# Reading the interface of a minibinder with an ArsR-family protein

A phenylalanine projects from a helix of the target, a putative ArsR-family regulatory protein from Betaproteobacteria, and side chains of a 67-residue minibinder gather around its ring.

Target sequence: MSAQSISLRMLSTQHAAEDEATDRVFIRTAELFSALATPLRLRILSAICNQGKSVNAIVEAVDSTQPNVSQHLKMLYSAGIVAKRRVGNQMVYRVRSEDVLQLCRAAYTKIETELDAPKPSGRSTQWAGPIKLPSQF

Starting binder: LRGWSSREIHRRFNRFLKRQGYSLEQRILYVRLMGHFIRILRGDLALPRIAEEVMEEIREEARREAQ

The predicted pose of the binder on its target:
């Protein structure tokens, strides 16, 4: 086995490991952005961007149901986008940081622009719901 | 991500998304979000501008593919 052959094999192995790690990062990153690309979740974030709110206050602000809002808050919490704390008898949610808030605003502006523009006949906002993934996802 | 320039990271992310079946509009949005996401993690203010440049590359590629 020549030194050149050994070097090529080591580079290929290192490259394959870097590709797998990169794919894992890209998958997790796309999942995070998918969490942000949901209209109800962005309305929730807009409702709490200036001040944390209880679940009931969020439900009233976004005109949805408590189970639906609670499910989306759980997803936002698991994604690290919001924080929660108990205040008295209520759980209060807030956006974790100004930098995370900037990311949310970037996503919100794009979705709002598409919602305000005239759409092709018969089509709802295709990226306002769950992100379409290849079948193997 | 290791060893790649920020611009190469954004380009590879777009190619990954295209392989996974994401639409042009989704890829543009996600590349923009990637620039802000890495900026938040690293504090590098140039990353959103780099993402915008890659977004323009993606749009131009899509126009050529439509011809």
């Amino acid at each position: 086995m020549s030194a050149q052959s050994i070097s090529l094999r080591m580079l290929s192995t290192q490259h394959a490991a870097e590709d797998e790690a990169t794919d894992r990062v890209f998958i997790r990153t796309a999942e995070l952005f998918s969490a942000l690309a949901t209209p109800l979740r962005l309305r929730i974030l807009s409702a709490i961007c200036n001040q944390g709110k209880s679940v009931n206050a969020i439900v009233e602000a976004v005109d949805s149901t408590q189970p639906n809002v609670s499910q989306h808050l759980k997803m936002l919490y698991s994604a690290g986008i919001v924080a929660k704390r108990r205040v008295g008898n209520q759980m209060v949610y807030r956006v974790r940081s100004e930098d995370v808030l900037q990311l949310c605003r970037a996503a919100y502006t794009k979705i709002e622009t598409e919602l305000d523009a005239p759409k092709p006949s018969g089509r709802s906002t295709q990226w306002a719901g769950p992100i379409k993934l290849p079948s193997q996802f | 991500l290791r060893g790649w320039s920020s611009r190469e990271i954004h380009r590879r992310f777009n190619r990954f998304l295209k392989r996974q079946g994401y639409s042009l509009e989704q890829r543009i949005l996600y590349v923009r979000l990637m620039g802000h996401f890495i900026r938040i993690l690293r504090g590098d203010l140039a990353l959103p501008r780099i993402a915008e440049e890659v977004m323009e590359e993606i749009r131009e590629e899509a126009r050529r593919e439509a011809q």

That ring is the target's F26. The site also takes in a second ring, F33, the acidic D23, and a helical stretch around L103 and A106. All structures here are computed, and each replacement's effect is inferred from the predicted interface rather than measured. Every mutant is built from and compared with the parent sequence, meaning the best design so far.

## 1. L1F and F13L

The binder's L1, in the opening loop, rests on target V25 and F26, while F13 in helix 1 lies against target F26, T29 and F33. The mutant is predicted to engage the target far less strongly than the parent sequence. It has no reliable pose. Losing the ring at 13 may loosen the aromatic packing, though L1F could also contribute.

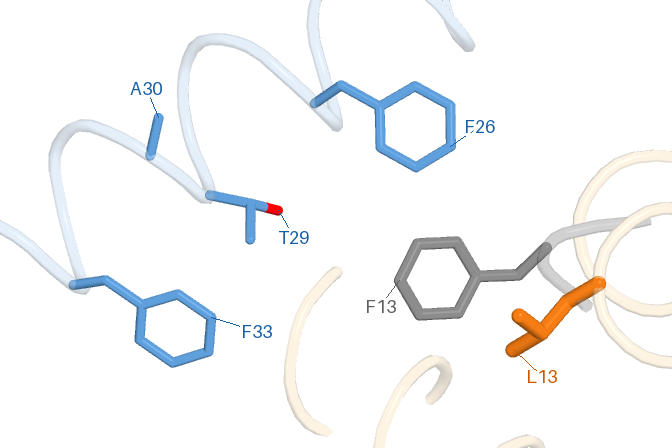
F13L beside target F26, T29 and F33, with the old side chain gray, the new one orange and target residues blue. Dashes in these pictures mark polar contacts in a single prediction; some don't hold up in repeat predictions, and the text doesn't count them.

## 2. L29E and L33I

In binder helix 2, L29 grazes target A107 and K110, and L33 nestles among target F33, A106 and A107. Computed against the parent sequence, the outcome is strongly negative for binding. The binder cannot be placed with confidence. A carboxylate near nonpolar surface, or isoleucine's branch near the backbone, may spoil the fit.

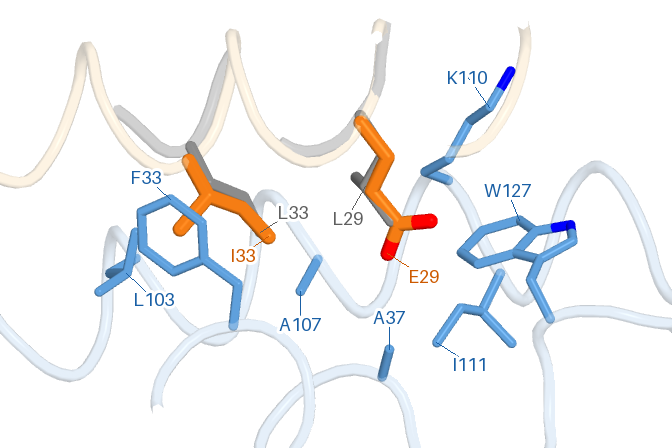
L33I and L29E laid onto the parent's pose, near target F33, A107 and K110.

## 3. F16K and R19E

In helix 1, F16 covers target F26 and I27, and R19 forms a salt bridge with target D23. The mutant's predicted affinity probably sinks below that of the parent sequence. Its pose is uncertain, but both replacements look unsuitable: lysine brings charge to a hydrophobic patch, and glutamate would face another acid.

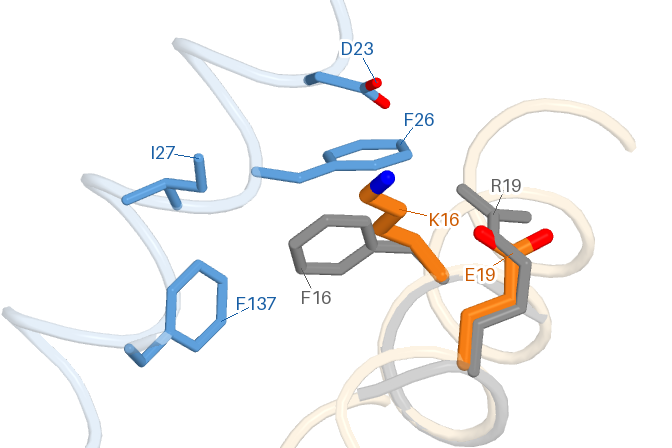
F16K and R19E laid onto the parent's pose, near target D23, F26 and I27.

## 4. F13I and S23T

The binder's F13 touches both target rings, F26 and F33, whereas its loop residue S23 has no lasting contact. With these replacements applied, binding is expected to be greatly reduced. No dependable pose emerges. Isoleucine is hydrophobic, but may be a poor substitute for a broad, flat ring.

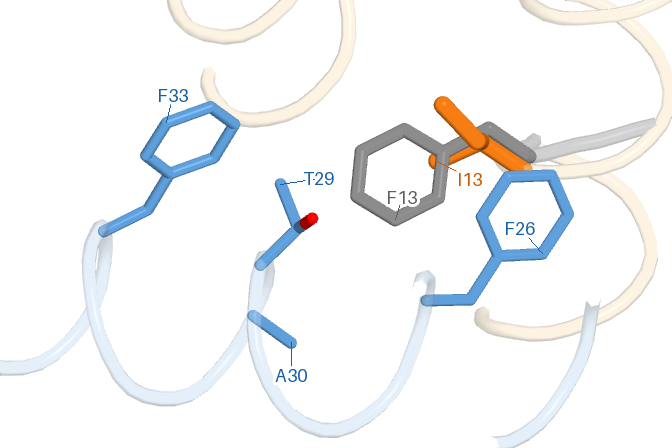
F13I laid onto the parent's pose, beside target F26, T29 and F33.

## 5. F13M and Y30M

F13 in helix 1 and Y30 in helix 2 both lean on target F33. Introduced into the binder, the two methionines give a predicted affinity that is severely compromised. The complex has no well-defined arrangement. Flexible chains may fill the space less well than rigid rings, although the two effects cannot be separated.

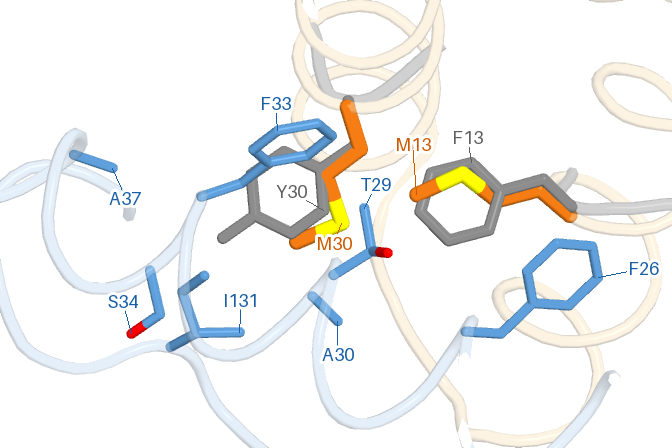
Y30M and F13M laid onto the parent's pose, near target F26, F33 and S34.

## 6. R42F and L45E

Neither R42 in helix 2 nor L45 in the following loop touches the target consistently. The mutant is predicted to engage the target less strongly than the parent sequence. Its placement is unresolved, and the contacts do not explain the loss.

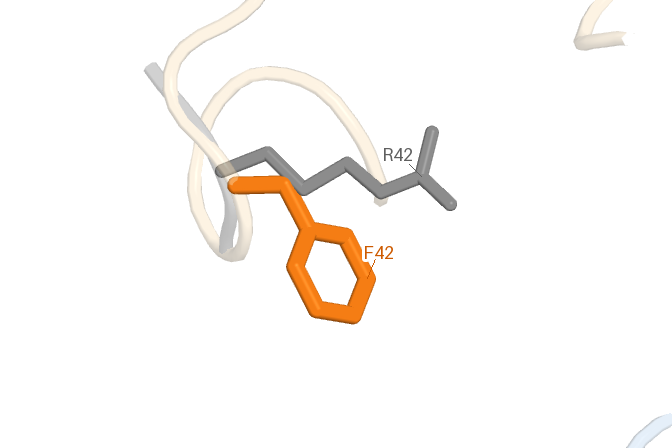
R42F laid onto the parent's pose, with no target residue close enough to draw.

## 7. W4M and Q26E

The binder's loop residue W4 lies on target T22, while its Q26 in helix 2 has no regular partner. The computed outcome is about flat for binding, so the parent sequence stays. Neither new residue holds a contact, the pose shifts, and binder R12 gains a salt bridge with target D19. The tryptophan contact may be dispensable, or offset by the new bridge.

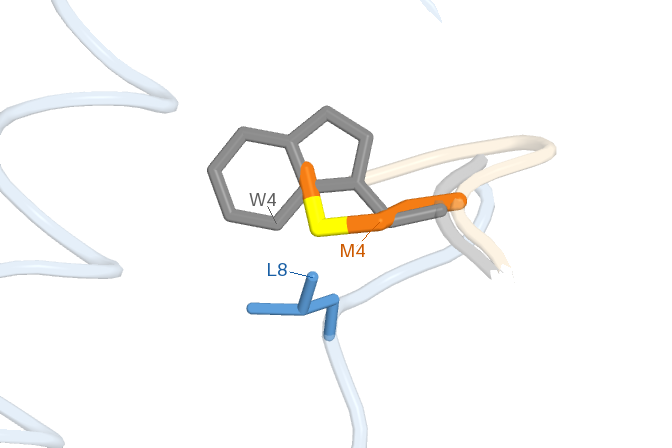
W4M near target L8, with the old binder laid onto the new pose.

## 8. F13Y and R39M

The binder's F13 sits against target F26, T29 and F33, while R39 in helix 2 makes no stable contact. Modelled affinity probably falls far below that of the parent sequence. No trustworthy pose results. Tyrosine's hydroxyl may be hard to bury here. Together the mutants at 13 suggest a close fit to phenylalanine, though each carries a second replacement.

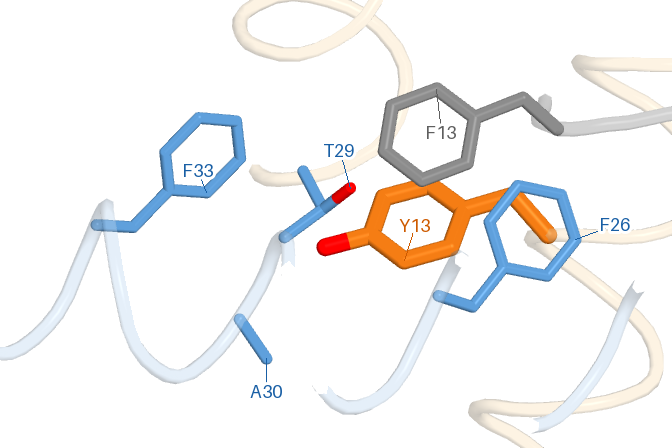
F13Y beside target F26, T29, A30 and F33.

## 9. I28L and F37L

In helix 2, I28 has no persistent contact, and F37 presses on target T29, F33 and L103. With both replacements applied, modelled binding is presumably enhanced, and this mutant becomes the parent sequence. L37 keeps target F33 and L103, while L28 remains unengaged. The pose shifts, and binder M34 leaves target T29. The smaller leucine may let the helix settle better, but I28L could share the credit.

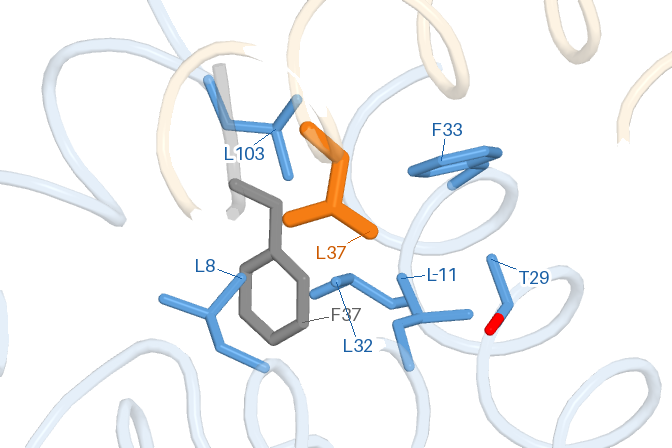
F37L among target T29, F33 and L103.

## 10. R2W and I9A

The binder's R2, in the opening loop, has no fixed partner, and I9 in helix 1 only brushes target F26. These replacements give a predicted affinity that is badly compromised. No convincing pose remains. Such light contact hardly explains the loss; perhaps I9 supports the binder's own fold.

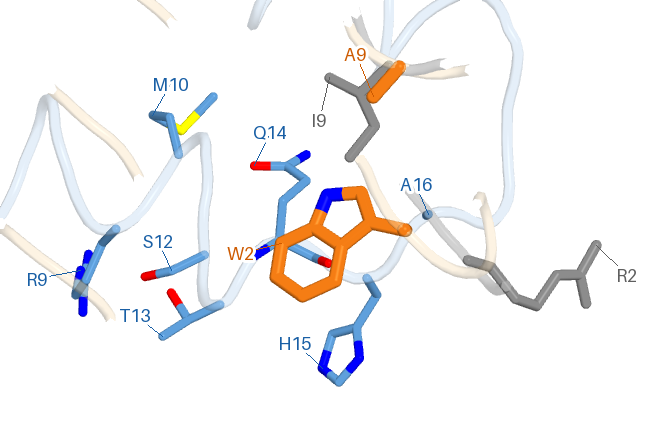
R2W and I9A laid onto the parent's pose, near target R9, M10 and S12 through A16.

## 11. W4M and R32Y

The binder's W4 rests on target T22, and R32 in helix 2 lies against target K110, positive charge beside positive charge. The mutant is predicted to engage the target more strongly than the parent sequence, and both replacements are carried forward. M4 has no steady contact, while Y32 lies across target A106 and K110. Binder M34 and I40 pick up target T29 and L103 respectively, though binder R59 now nears K110. Relieved repulsion and added packing at 32 are plausible causes, but R32Y is not tested alone.

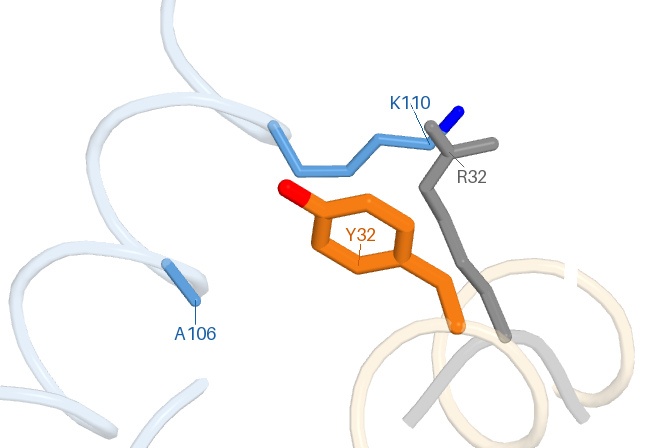
R32Y beside target A106 and K110.

## 12. L33V and R59K

The binder's L33 fits among target F33, A106 and A107, and R59 in helix 3 sits near the like charge of target K110. Computed against the parent sequence, the result is sharply negative for binding. V33 loses target A106, and K59 holds no contact. Binder Y30 trades packing on target A30 for a hydrogen bond to S34. As with isoleucine, branching near the backbone may suit position 33 poorly.

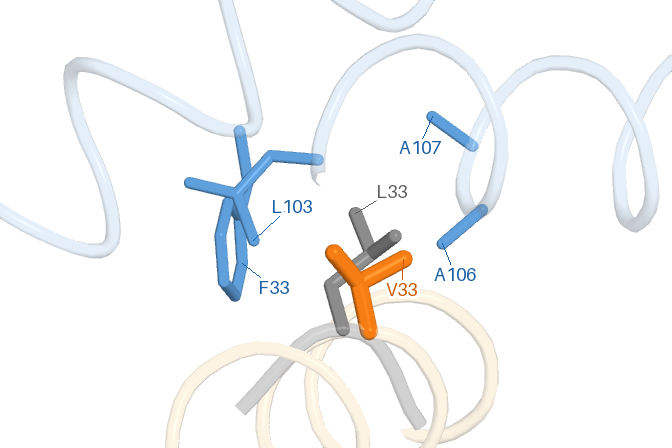
L33V among target F33, L103, A106 and A107.

## 13. F16L and L29Q

In the parent sequence, F16 meets target D23, F26 and I27, and L29 rests on target K110. Predicted affinity probably sinks far below the parent's. L16 keeps the same partners, but Q29 merely skims target F137. The pose shifts: helix 1 gains contacts, while helix 2 loses some with target D99, A106 and A107. A smaller side chain at 16 or a polar one at 29 may unseat helix 2.

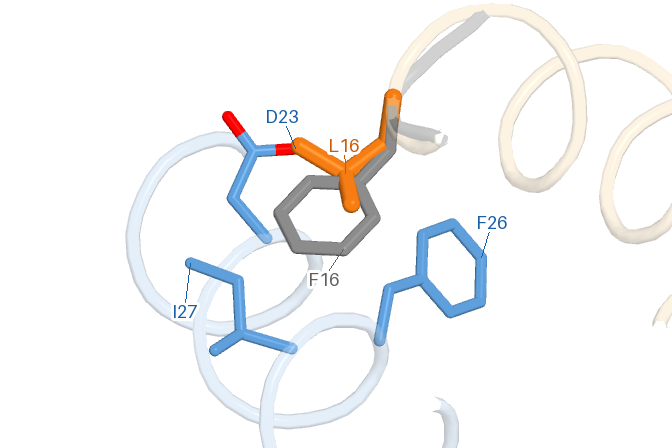
F16L beside target D23, F26 and I27, with the old binder laid onto the new pose.

## 14. H36M and L37V

In helix 2, H36 touches target A106, and L37 touches target F33 and L103. With these replacements applied, binding is expected to be reduced. Both positions keep their partners, and V37 adds target L133 and F137. Binder L33 gains target L103, but binder I40 loses it, and binder Y30 loses target A30. The added contacts may not repay the disturbed packing.

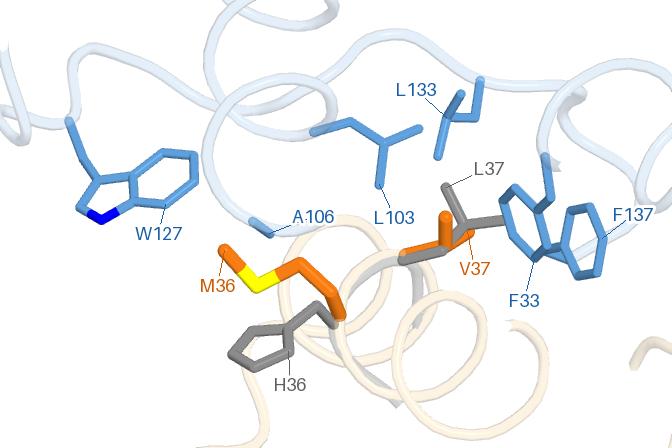
L37V and H36M near target F33, L103 and A106, with the old binder laid onto the new pose.

## 15. Y30I and Y32I

The binder's Y30 lies along target A30, F33 and S34, hydrogen bonding to the S34 backbone, while Y32 covers target A106 and K110. Introduced together, the isoleucines give a computed affinity that is greatly compromised. The binding geometry becomes uncertain, plausibly because isoleucine offers neither tyrosine's flat face nor its hydroxyl.

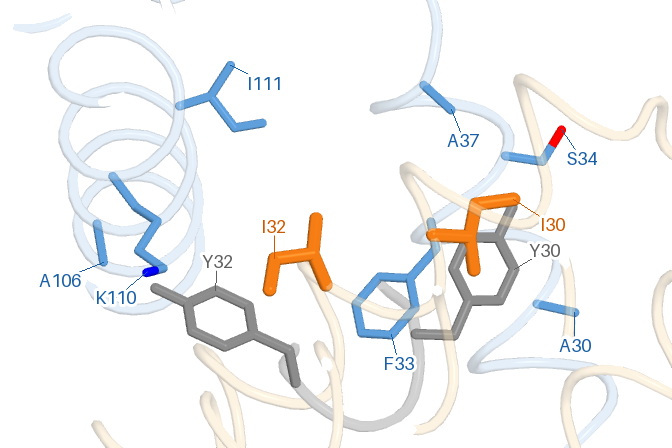
Y30I and Y32I near target F33, S34, A106 and K110.

## 16. G3Y and L47A

Neither G3 in the opening loop nor L47 in helix 3 keeps contact with the target. The mutant is predicted to bind more strongly than the parent sequence and takes its place. The new residues also lack lasting contacts, but binder Y32 gains a hydrogen bond to the backbone of target A106. The benefit may be indirect, and neither replacement can be singled out.

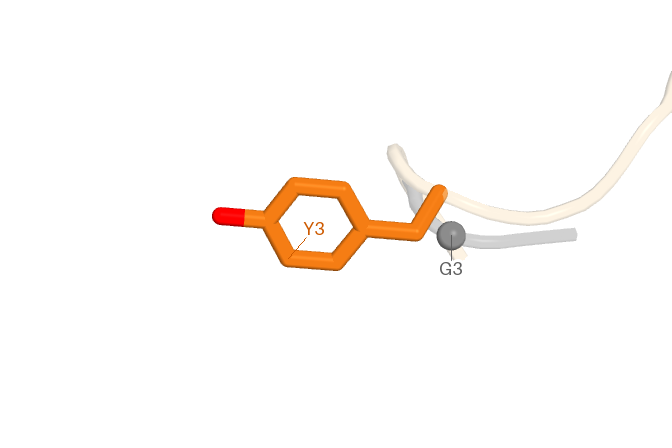
G3Y with the old binder laid onto the new pose and no target residue close enough to draw.

## 17. M4R and Y32A

The binder's M4 grazes target T22, while Y32 covers target A106 and K110 and bonds to the A106 backbone. The computed outcome against the parent sequence is negative for binding. R4 finds no stable partner, and A32 retains only target K110. Binder E52 gains a salt bridge with that lysine, apparently too little to make up for the tyrosine.

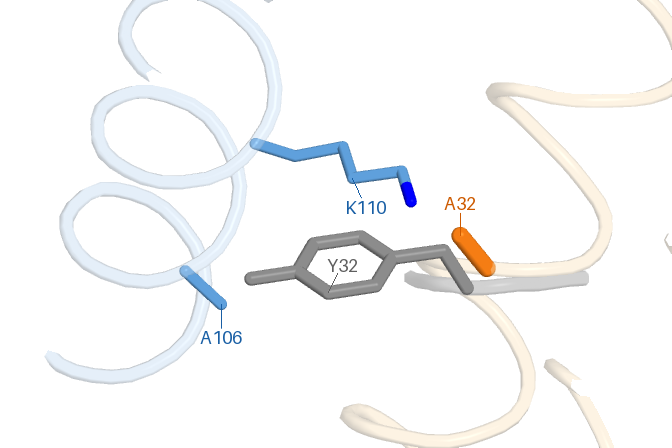
Y32A beside target A106 and K110.

## 18. Y32E and M34Y

In helix 2, Y32 holds target A106 and K110, and M34 reaches among target F26, T29, F33 and F137. Expected affinity probably drops far below that of the parent sequence. E32 forms a salt bridge with target K110 but loses A106, Y34 loses target F137, and the pose shifts. Charge pairing may not replace the ring at 32, or tyrosine may be too bulky at 34.

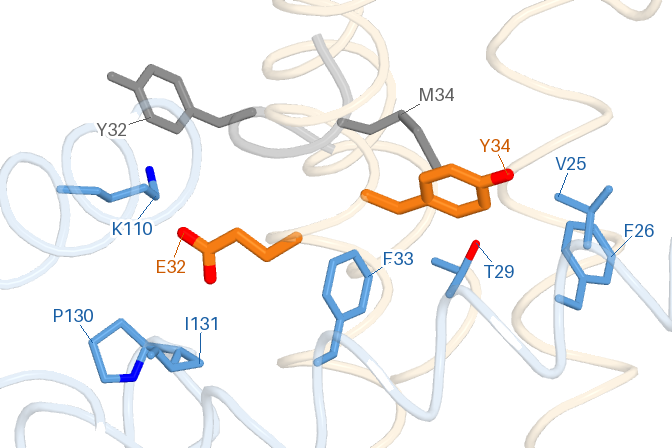
M34Y and Y32E near target F26, T29, F33 and K110.

## 19. R12L and Y32F

R12 in helix 1 pairs with target D19 and rests on F26, while binder Y32 bonds to the backbone of target A106. With both replacements applied, modelled binding is presumably reduced. L12 still touches target F26, and F32 still covers target A106 and K110, but the salt bridge and hydrogen bond are gone. Since the packing survives, one or both polar links probably matter.

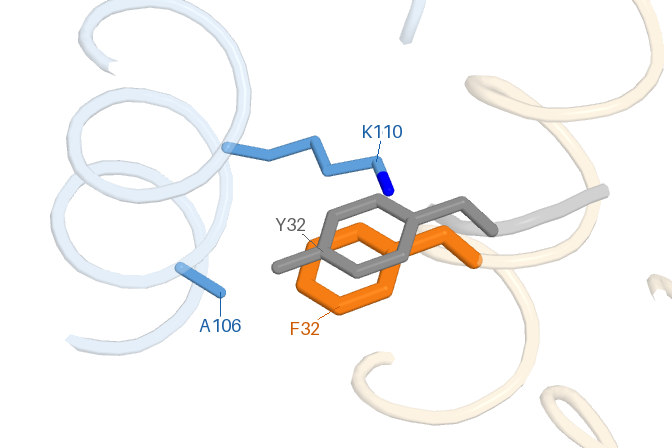
Y32F beside target A106 and K110.

## What the target asks of a binder

Mutant 16 is the best design, with predicted binding far better than the start's. It carries G3Y, W4M, I28L, R32Y, F37L and L47A.

Final binder: LRYMSSREIHRRFNRFLKRQGYSLEQRLLYVYLMGHLIRILRGDLAAPRIAEEVMEEIREEARREAQ

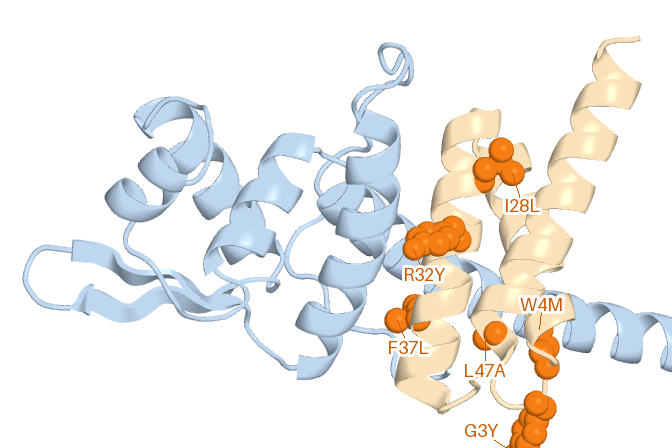
The final complex, with the target pale blue, the binder pale orange and side chains that differ from the start as orange spheres.

The predictions favor a closely fitted hydrophobic surface around target F26 and F33. On the binder, that means phenylalanine at 13 and 16, tyrosine at 30, leucine at 33 and 37, and flexible methionine at 34. Binder L29, H36 and I40 extend the packing along the target's D99 to K110 stretch, while binder L1, I9 and L41 help enclose target F137.

Around this core, the predictions favor arginines at binder positions 12 and 19, facing target D19 and D23. They also favor tyrosine at 32, which lies against target K110 and hydrogen bonds to the A106 backbone.

They disfavor charge in the hydrophobic patch, isoleucine or valine at 33, loss of the rings at 13, 16, 30 or 32, and an added hydroxyl at 13. Bigger is not always better, since the preferred design has leucine instead of phenylalanine at 37. Because every mutant carries paired replacements, each preference at a single position remains an inference.